Student: The target is the head decoration protein from Gammaproteobacteria: MSVKLETRRVGDFVLSEANGSLSRDDIVIDTGVLVPGTVLAKLTATGKYVQLAAAPADPVTGSHVPVAILYGHADATAGDVPAVAYTRLTEVRADMLVWPEGYDEAEQTAALLALAGSHIVAR

The starting minibinder is: GHHHHRELTEEERELIERLAERYAEENEEIFEILAEIEDEEFVRKVLRVLAMNFLYPLGQHLGDPDLALNEEAIDIVIEIMTRHRRRMRRRLQQ

Predicted starting complex, target first:
Amino acid sequence: MSVKLETRRVGDFVLSEANGSLSRDDIVIDTGVLVPGTVLAKLTATGKYVQLAAAPADPVTGSHVPVAILYGHADATAGDVPAVAYTRLTEVRADMLVWPEGYDEAEQTAALLALAGSHIVAR
Amino acid sequence: GHHHHRELTEEERELIERLAERYAEENEEIFEILAEIEDEEFVRKVLRVLAMNFLYPLGQHLGDPDLALNEEAIDIVIEIMTRHRRRMRRRLQQ
């Protein structure tokens, strides 16, 4: 018997993007097993990306600042991996974004407002 | 606590104020959106997150990466953003 689990499909969260690869950057995911639609932060020290943290680290690393949305699946359990993210000029479905555990509506609103500064707009 | 709660210099306060004013002026649409939200506690929480996001790159520039955790700095930025939101709310009531 196979168990059919809800899985995130690449591109399901995207409503529109700019022509070609204008909305996408090649990135490196530092850690974790991440799915399409995961909101990402960038570690300032390494330039690598992680899932957005619910609160700033102490000392801060940049992990609390939303900057991108993961395009596809990434499994970095055995070390960092290349990936693709939307970093600009993208319209996304708000209800398909993946937030940190415990992220409330106000925190999500703030993150979406910040992402809108790079013209990543949630609907 | 015994870390990250240093007093800001007057020069740092003035810089934070000036840059937060510029940020708010350049991002008026944020405050237009927030001006339509009636729940003041919800808005204050949103502004706190925005303030910490704003202070992160500033802290990196100043050689104090933990500025985004400094409550005095956060409060300064929230106050400036709150004034901009109030200005937008007054416009909506006209």
């Amino acid at each position: 018997m196979s168990v059919k689990l809800e899985t995130r499909r690449v591109g399901d969260f995207v409503l529109s993007e700019a022509n070609g690869s204008l909305s996408r950057d090649d990135i490196v995911i530092d850690t974790g097993v991440l799915v399409p639609g995961t909101v990402l932060a960038k570690l300032t020290a390494t330039g690598k990306y992680v899932q957005l943290a619910a609160a700033p680290a102490d000392p801060v690393t940049g992990s609390h600042v939303p900057v991108a949305i993961l395009y596809g699946h990434a499994d970095a359990t055995a070390g960092d991996v290349p990936a693709v993210a939307y970093t600009r000029l993208t319209e996304v479905r708000a209800d398909m974004l993946v937030w940190p555990e415990g992220y409330d509506e106000a925190e999500q609103t703030a993150a979406l407002l910040a992402l809108a500064g790079s013209h990543i707009v949630a609907r | 606590g015994h870390h990250h709660h240093r007093e800001l210099t007057e020069e740092e306060r003035e810089l934070i104020e000036r840059l937060a004013e510029r940020y708010a002026e350049e991002n008026e649409e944020i405050f237009e959106i927030l001006a339509e939200i009636e729940d003041e506690e919800f808005v204050r929480k949103v502004l706190r997150v925005l303030a910490m996001n704003f202070l992160y790159p500033l802290g990196q520039h100043l050689g104090d990466p933990d500025l985004a955790l400094n409550e005095e700095a956060i409060d300064i930025v929230i106050e400036i953003m709150t004034r901009h939101r109030r200005r937008m709310r007054r416009r909506l009531q006209q």

Tutor: All structures and effects here are computed, not measured.

Student: Could changing the binder's tyrosine 56 to glutamate and proline 65 to alanine cost it some grip?

Tutor: Yes, the predicted grip loosens sharply. Tyr56, in the third helix, lies against the target's Val60 to Val65 loop. Glutamate keeps much of that packing but loses hydrogen bonds to target Thr44 and the Thr61 backbone. Loop position 65 only grazes target Val60 either way. Neither substitution can be blamed separately.

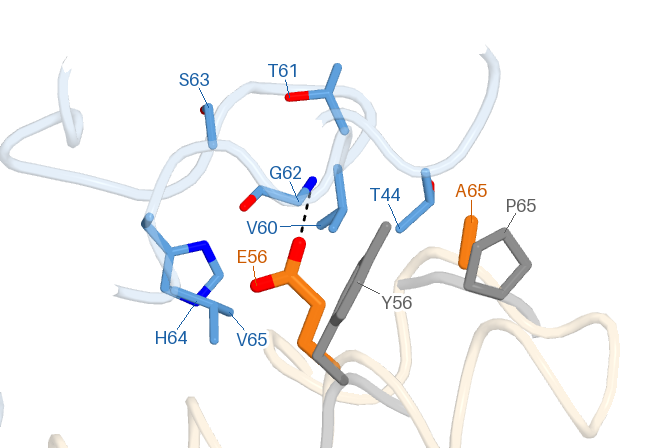
Tyrosine 56 to glutamate and proline 65 to alanine near target Thr44 and Val60 to Val65, with old side chains gray, new ones orange and target residues blue. Dashes in these pictures mark polar contacts in a single prediction; the text goes by what most predictions agree on, which may be fewer bonds.

Student: Would glutamine 60 to glutamate likely compromise the hold?

Tutor: Yes, the predicted hold weakens. Both third-helix side chains just brush target Thr44, so contacts don't explain it. Added negative charge may suit this acidic target poorly.

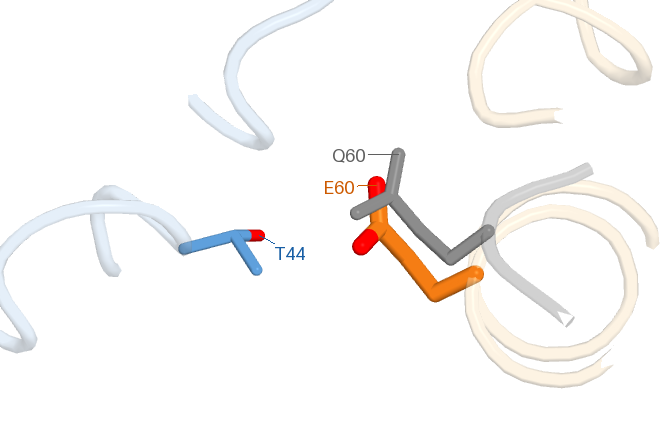
Glutamine 60 to glutamate beside target Thr44.

Student: Would valine 46 to glutamine with aspartate 66 to isoleucine hurt the grip?

Tutor: Yes, predicted binding weakens greatly, and the mutant has no reliable placement. In the reference, our best design so far, third-helix Val46 rests on target Ala106, Thr109 and Ala110, while loop residue Asp66 hydrogen-bonds to the target's Val60 backbone. Polar glutamine may suit that largely nonpolar patch badly, and isoleucine's side chain cannot hydrogen-bond.

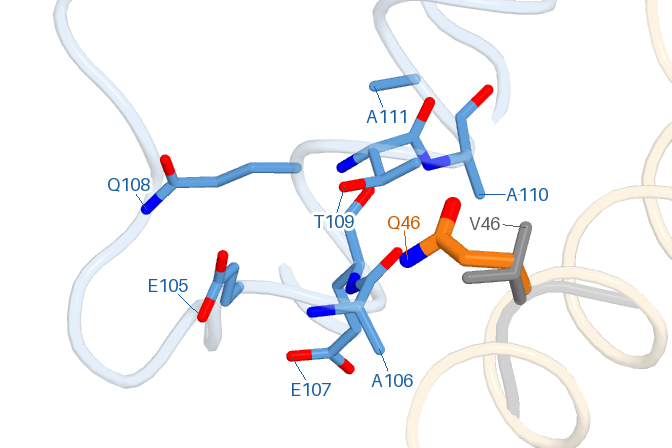
Valine 46 to glutamine, overlaid on the reference pose, near target Ala106, Thr109 and Ala110.

Student: Is binding gained or reduced with phenylalanine 42 to lysine and lysine 45 to asparagine?

Tutor: Greatly reduced, the prediction says, with the binder's position uncertain. In the third helix, Phe42 covers target Glu105, Ala106 and Thr109, and Lys45 forms a salt bridge with target Asp104. Giving up both ring and bridge could account for it.

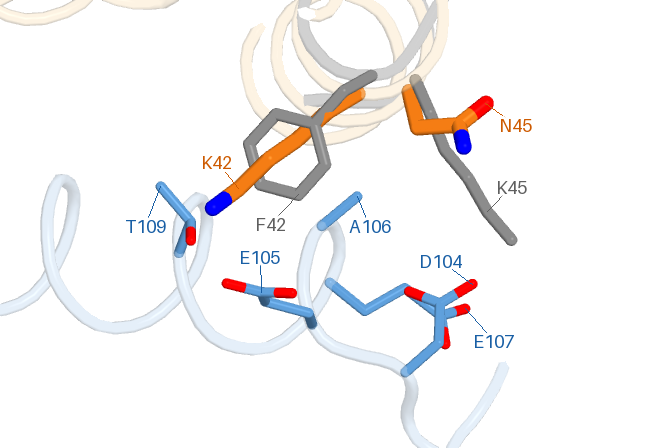
Phenylalanine 42 to lysine and lysine 45 to asparagine, overlaid on the reference pose, near target Asp104 to Glu107 and Thr109.

Student: Is the mutant with alanine 35 to leucine and phenylalanine 42 to leucine predicted to be the better binder?

Tutor: No, predicted much worse, without a dependable pose. Second-helix Ala35 has no lasting target contact. Leucine may not replace Phe42's broad face, though extra bulk at 35 could also disturb the binder's fold.

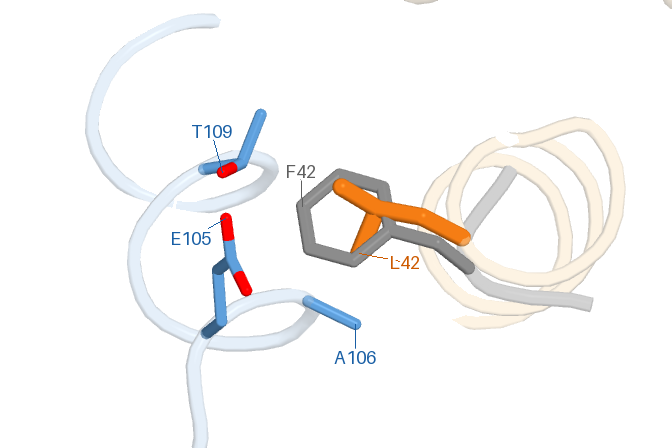
Phenylalanine 42 to leucine near target Glu105, Ala106 and Thr109.

Student: Could aspartate 66 to asparagine cost some grip?

Tutor: No, the predicted grip stays about as before. Asparagine still touches target Pro59 and hydrogen-bonds to the Val60 backbone. It removes a like charge near target Asp58, but that repulsion apparently matters little. The reference keeps aspartate.

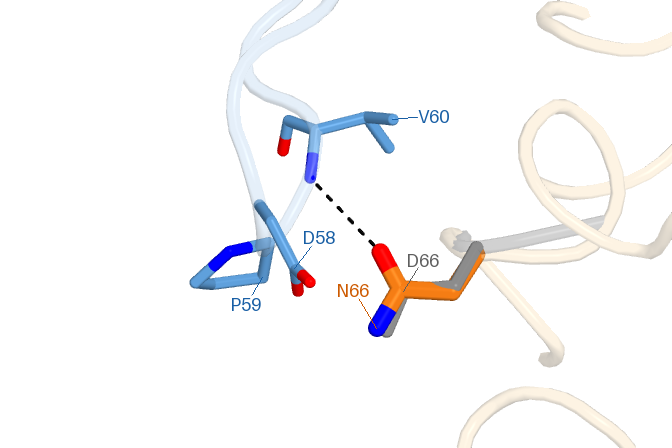
Aspartate 66 to asparagine beside target Asp58, Pro59 and Val60.

Student: Would isoleucine 33 to threonine likely compromise the hold?

Tutor: Unlikely; the predicted hold is similar, so the reference stands. Both residues reach target Leu113 from the second helix. Threonine shares isoleucine's branched shape, which may be enough.

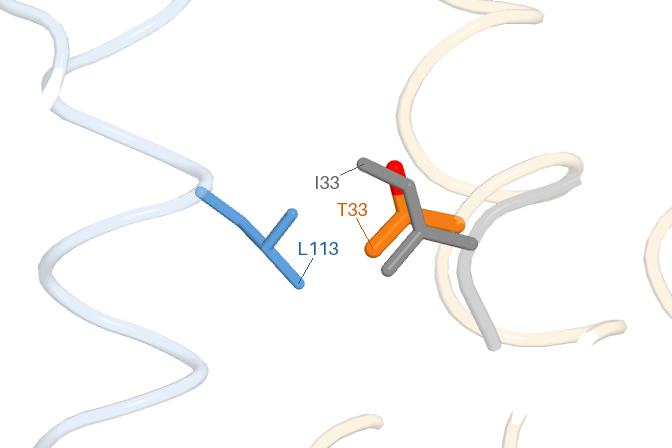
Isoleucine 33 to threonine beside target Leu113.

Student: Would isoleucine 30 to leucine with leucine 69 to tyrosine hurt the grip?

Tutor: Yes, predicted binding drops steeply, and no trustworthy pose emerges. Second-helix Ile30 meets target Leu113, while loop residue Leu69 nestles against target Pro56, Asp58 and Val60. Tyrosine may be too large there, or the altered branching at 30 may matter.

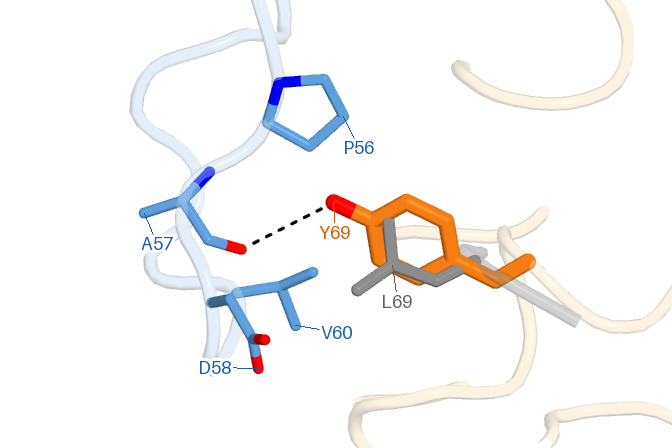
Leucine 69 to tyrosine near target Pro56, Asp58 and Val60.

Student: Is binding gained or reduced with aspartate 66 to serine?

Tutor: Neither; it's predicted essentially unchanged, as is the reference. Serine only skims target Val60, losing the backbone hydrogen bond and the Pro59 contact, so those seem dispensable.

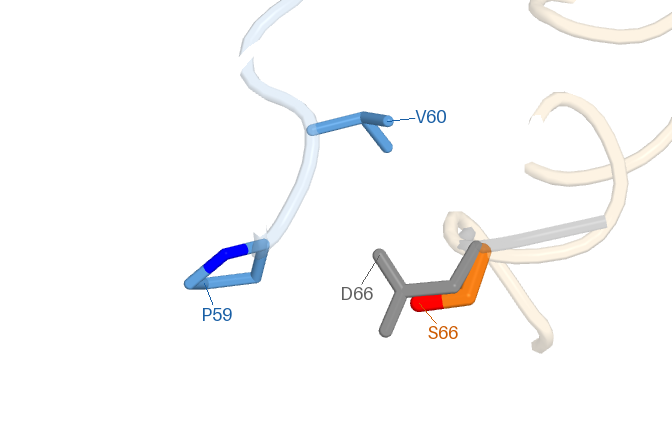
Aspartate 66 to serine beside target Pro59 and Val60.

Student: Is the mutant with leucine 50 to threonine and tyrosine 56 to aspartate predicted to bind better?

Tutor: No, predicted worse. Third-helix Leu50 sits on target Ala110 and Leu113, whereas threonine scarcely reaches Ala110. Asp56 retains only target Val65, and binder Leu69 loses target Asp58. Thinner nonpolar packing or the added acid could be responsible.

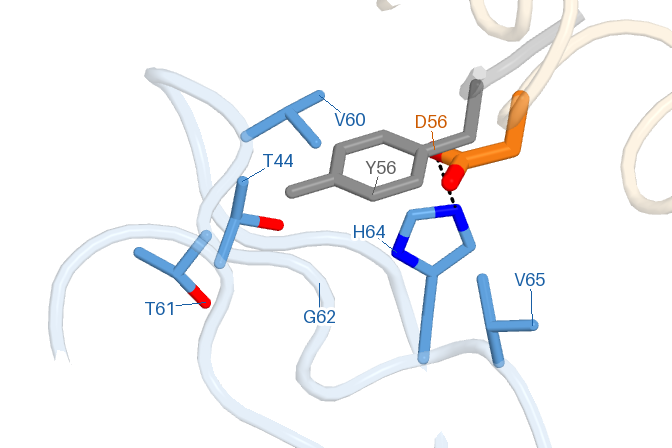
Tyrosine 56 to aspartate near target Thr44 and Val60 to Val65.

Student: Could glutamine 60 to histidine cost some grip?

Tutor: No, the predicted grip is much the same. Histidine lies more fully against target Thr44 than glutamine does, without evident benefit, so glutamine stays.

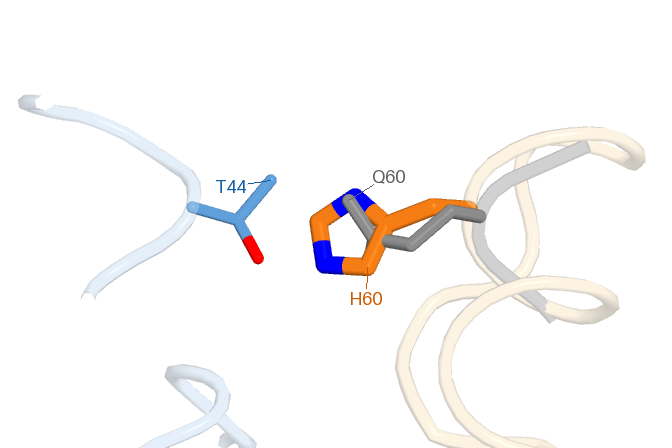
Glutamine 60 to histidine beside target Thr44.

Student: Would phenylalanine 42 to tyrosine likely compromise the hold?

Tutor: Yes, the prediction has it weakening. Tyrosine hydrogen-bonds to target Thr109 and the Glu105 backbone, but stops packing against Thr109. The binder's Gly1 backbone also gains a hydrogen bond to target Asp58. Burying a hydroxyl means stripping away its water, which may cost more than the new bonds repay.

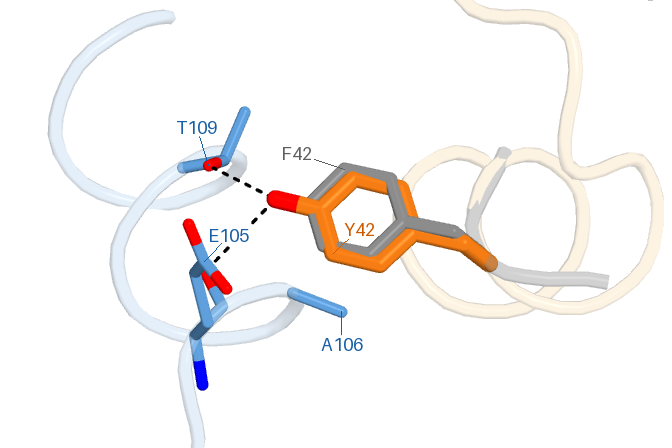
Phenylalanine 42 to tyrosine beside target Glu105, Ala106 and Thr109.

Student: Would valine 46 to tyrosine with proline 65 to leucine hurt the grip?

Tutor: Yes, predicted binding is far weaker, with no settled placement. Tyrosine may not fit where valine meets target Ala106, Thr109 and Ala110, and replacing proline may loosen the binder's loop. Their effects can't be separated.

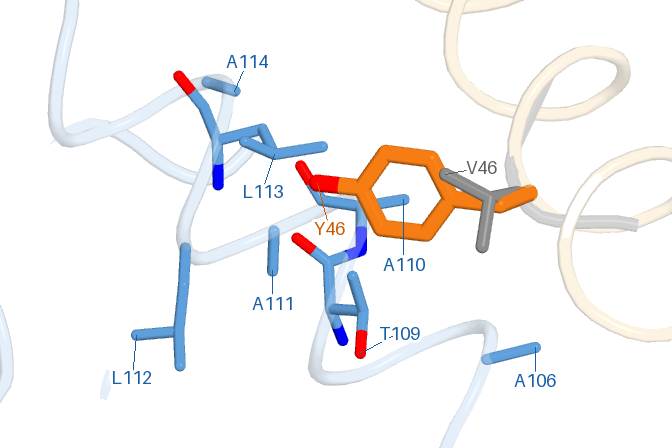
Valine 46 to tyrosine, overlaid on the reference pose, near target Ala106, Thr109 and Ala110.

Student: Is binding gained or reduced with proline 65 to phenylalanine?

Tutor: Reduced, by prediction. Either residue only grazes target Val60, so contacts offer no explanation. All three mutants lacking this proline fare worse, suggesting that its rigidity shapes the loop.

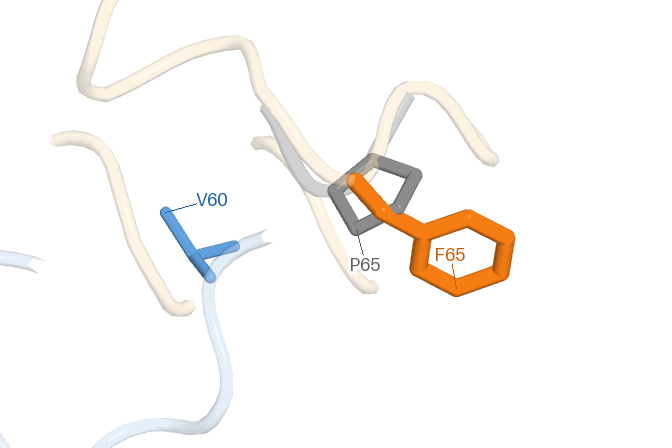
Proline 65 to phenylalanine near target Val60.

Student: Is the glutamate 29 to phenylalanine mutant predicted to be the better binder?

Tutor: Yes, predicted better, and it becomes the reference. Second-helix Glu29 has no consistent target contact, while phenylalanine reaches target Ala116. The ring probably extends the nonpolar interface, and shedding a negative charge may help too.

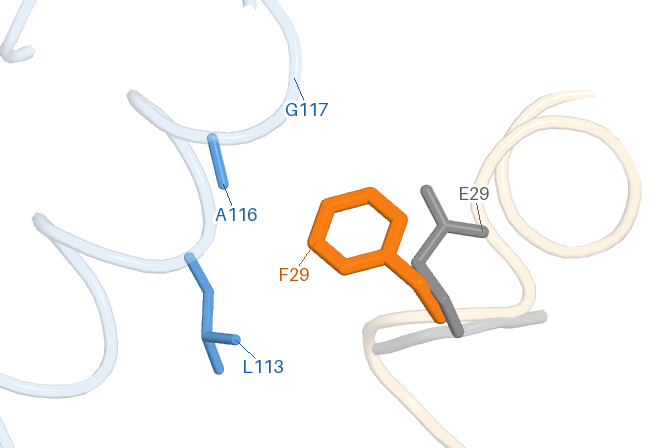
Glutamate 29 to phenylalanine near target Leu113, Ala116 and Gly117.

Student: Could tyrosine 56 to glycine with leucine 62 to isoleucine cost some grip?

Tutor: No, the predicted grip tightens greatly, and both substitutions join Phe29 in the reference. Glycine gives up tyrosine's hydrogen bonds and packing, just brushing target His64. Position 62, in the same helix, has no steady target contact before or after. However, the backbone of binder Met52 now hydrogen-bonds to target His64, and binder Gln60 settles against target Thr44. Removing the ring may let the helix sit closer, without the charge that glutamate or aspartate brings, though Ile62 could share the credit.

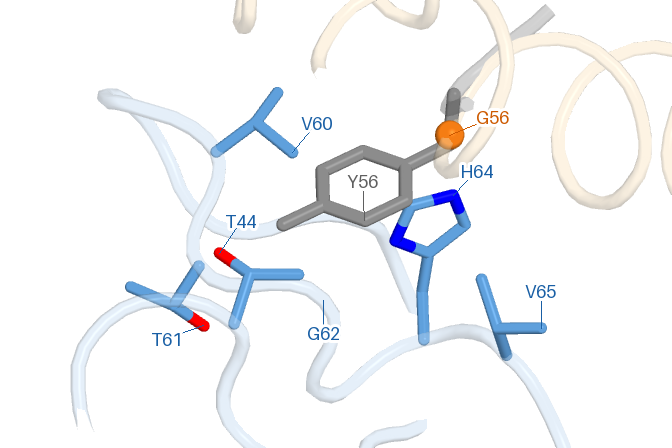
Tyrosine 56 to glycine near target Thr44 and Val60 to Val65.

Student: Would lysine 45 to isoleucine with glutamine 60 to methionine likely compromise the hold?

Tutor: Yes, severely in the prediction, which leaves the pose in doubt. Lys45 pairs with target Asp104 and touches Ala106, while Gln60 rests on target Thr44. Isoleucine cannot make the salt bridge, a plausible cause, though Lys45 is never changed alone.

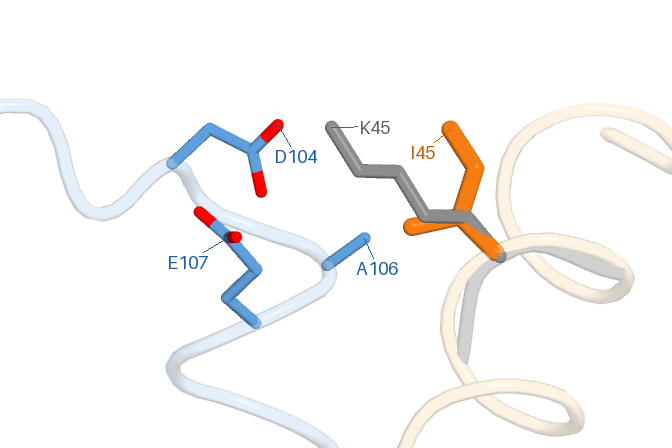
Lysine 45 to isoleucine, overlaid on the reference pose, near target Asp104, Ala106 and Glu107.

Student: Would asparagine 53 to isoleucine hurt the grip?

Tutor: No, it is predicted to improve it, giving a new reference. From the third helix, asparagine only skims target His64, Val65, Pro66 and Ala114. Isoleucine packs against Pro66 and Ala114, probably filling a nonpolar gap. Binder Leu50 also gains target Ala114, and binder Asp66 now leans on target Val60.

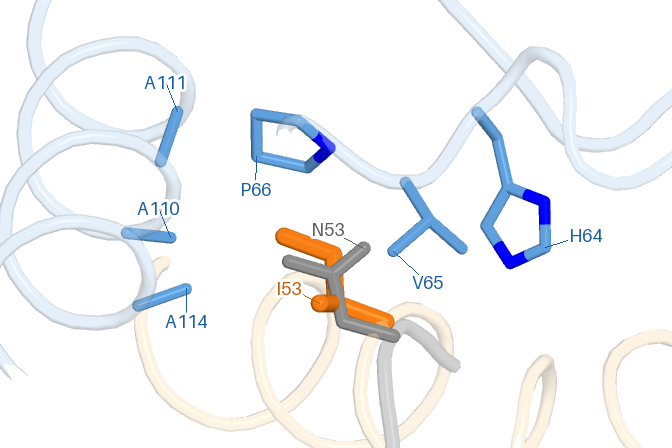
Asparagine 53 to isoleucine near target His64, Val65, Pro66 and Ala114.

Student: Which design is best overall?

Tutor: That last mutant, carrying Phe29, Ile53, Gly56 and Ile62. It is predicted to bind far better than the start, with a confidently modelled interface: GHHHHRELTEEERELIERLAERYAEENEFIFEILAEIEDEEFVRKVLRVLAMIFLGPLGQHIGDPDLALNEEAIDIVIEIMTRHRRRMRRRLQQ

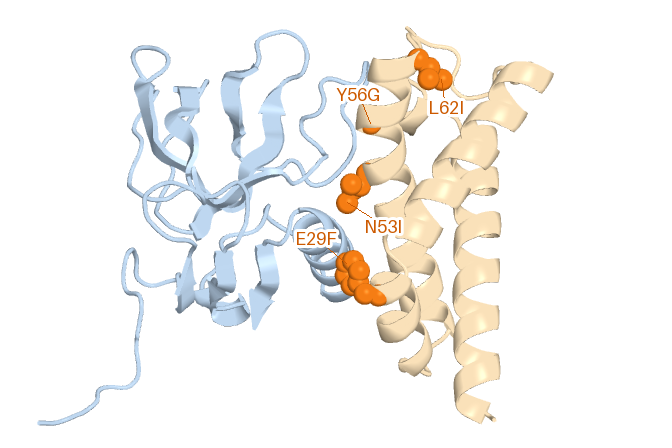
The final complex, with the target pale blue, the binder pale orange and side chains that differ from the start as orange spheres.

Student: What does this target want from a binder?

Tutor: The predictions favor nonpolar coverage of its helix from Glu105 to Gly117. The binder supplies Phe42 and compact Val46 near one end, Val49, Leu50 and Ile53 along the middle, Ile30, Ile33 and Leu34 around target Leu113, and Phe29 over target Ala116 and Gly117. They also appear to favor a positive charge at 45, facing target Asp104.

Against the target's Pro56 to Pro66 loop, they favor binder Gly56 together with Ile62, and keeping Met52, Pro65 and Leu69. Position 66 accepts small polar residues, 33 accepts threonine, and 60 accepts histidine.

They disfavor tyrosine at 42, phenylalanine at 65 and glutamate at 60. On the less certain evidence of paired substitutions, they also disfavor acids at 56, glutamine or tyrosine at 46, threonine at 50 and tyrosine at 69.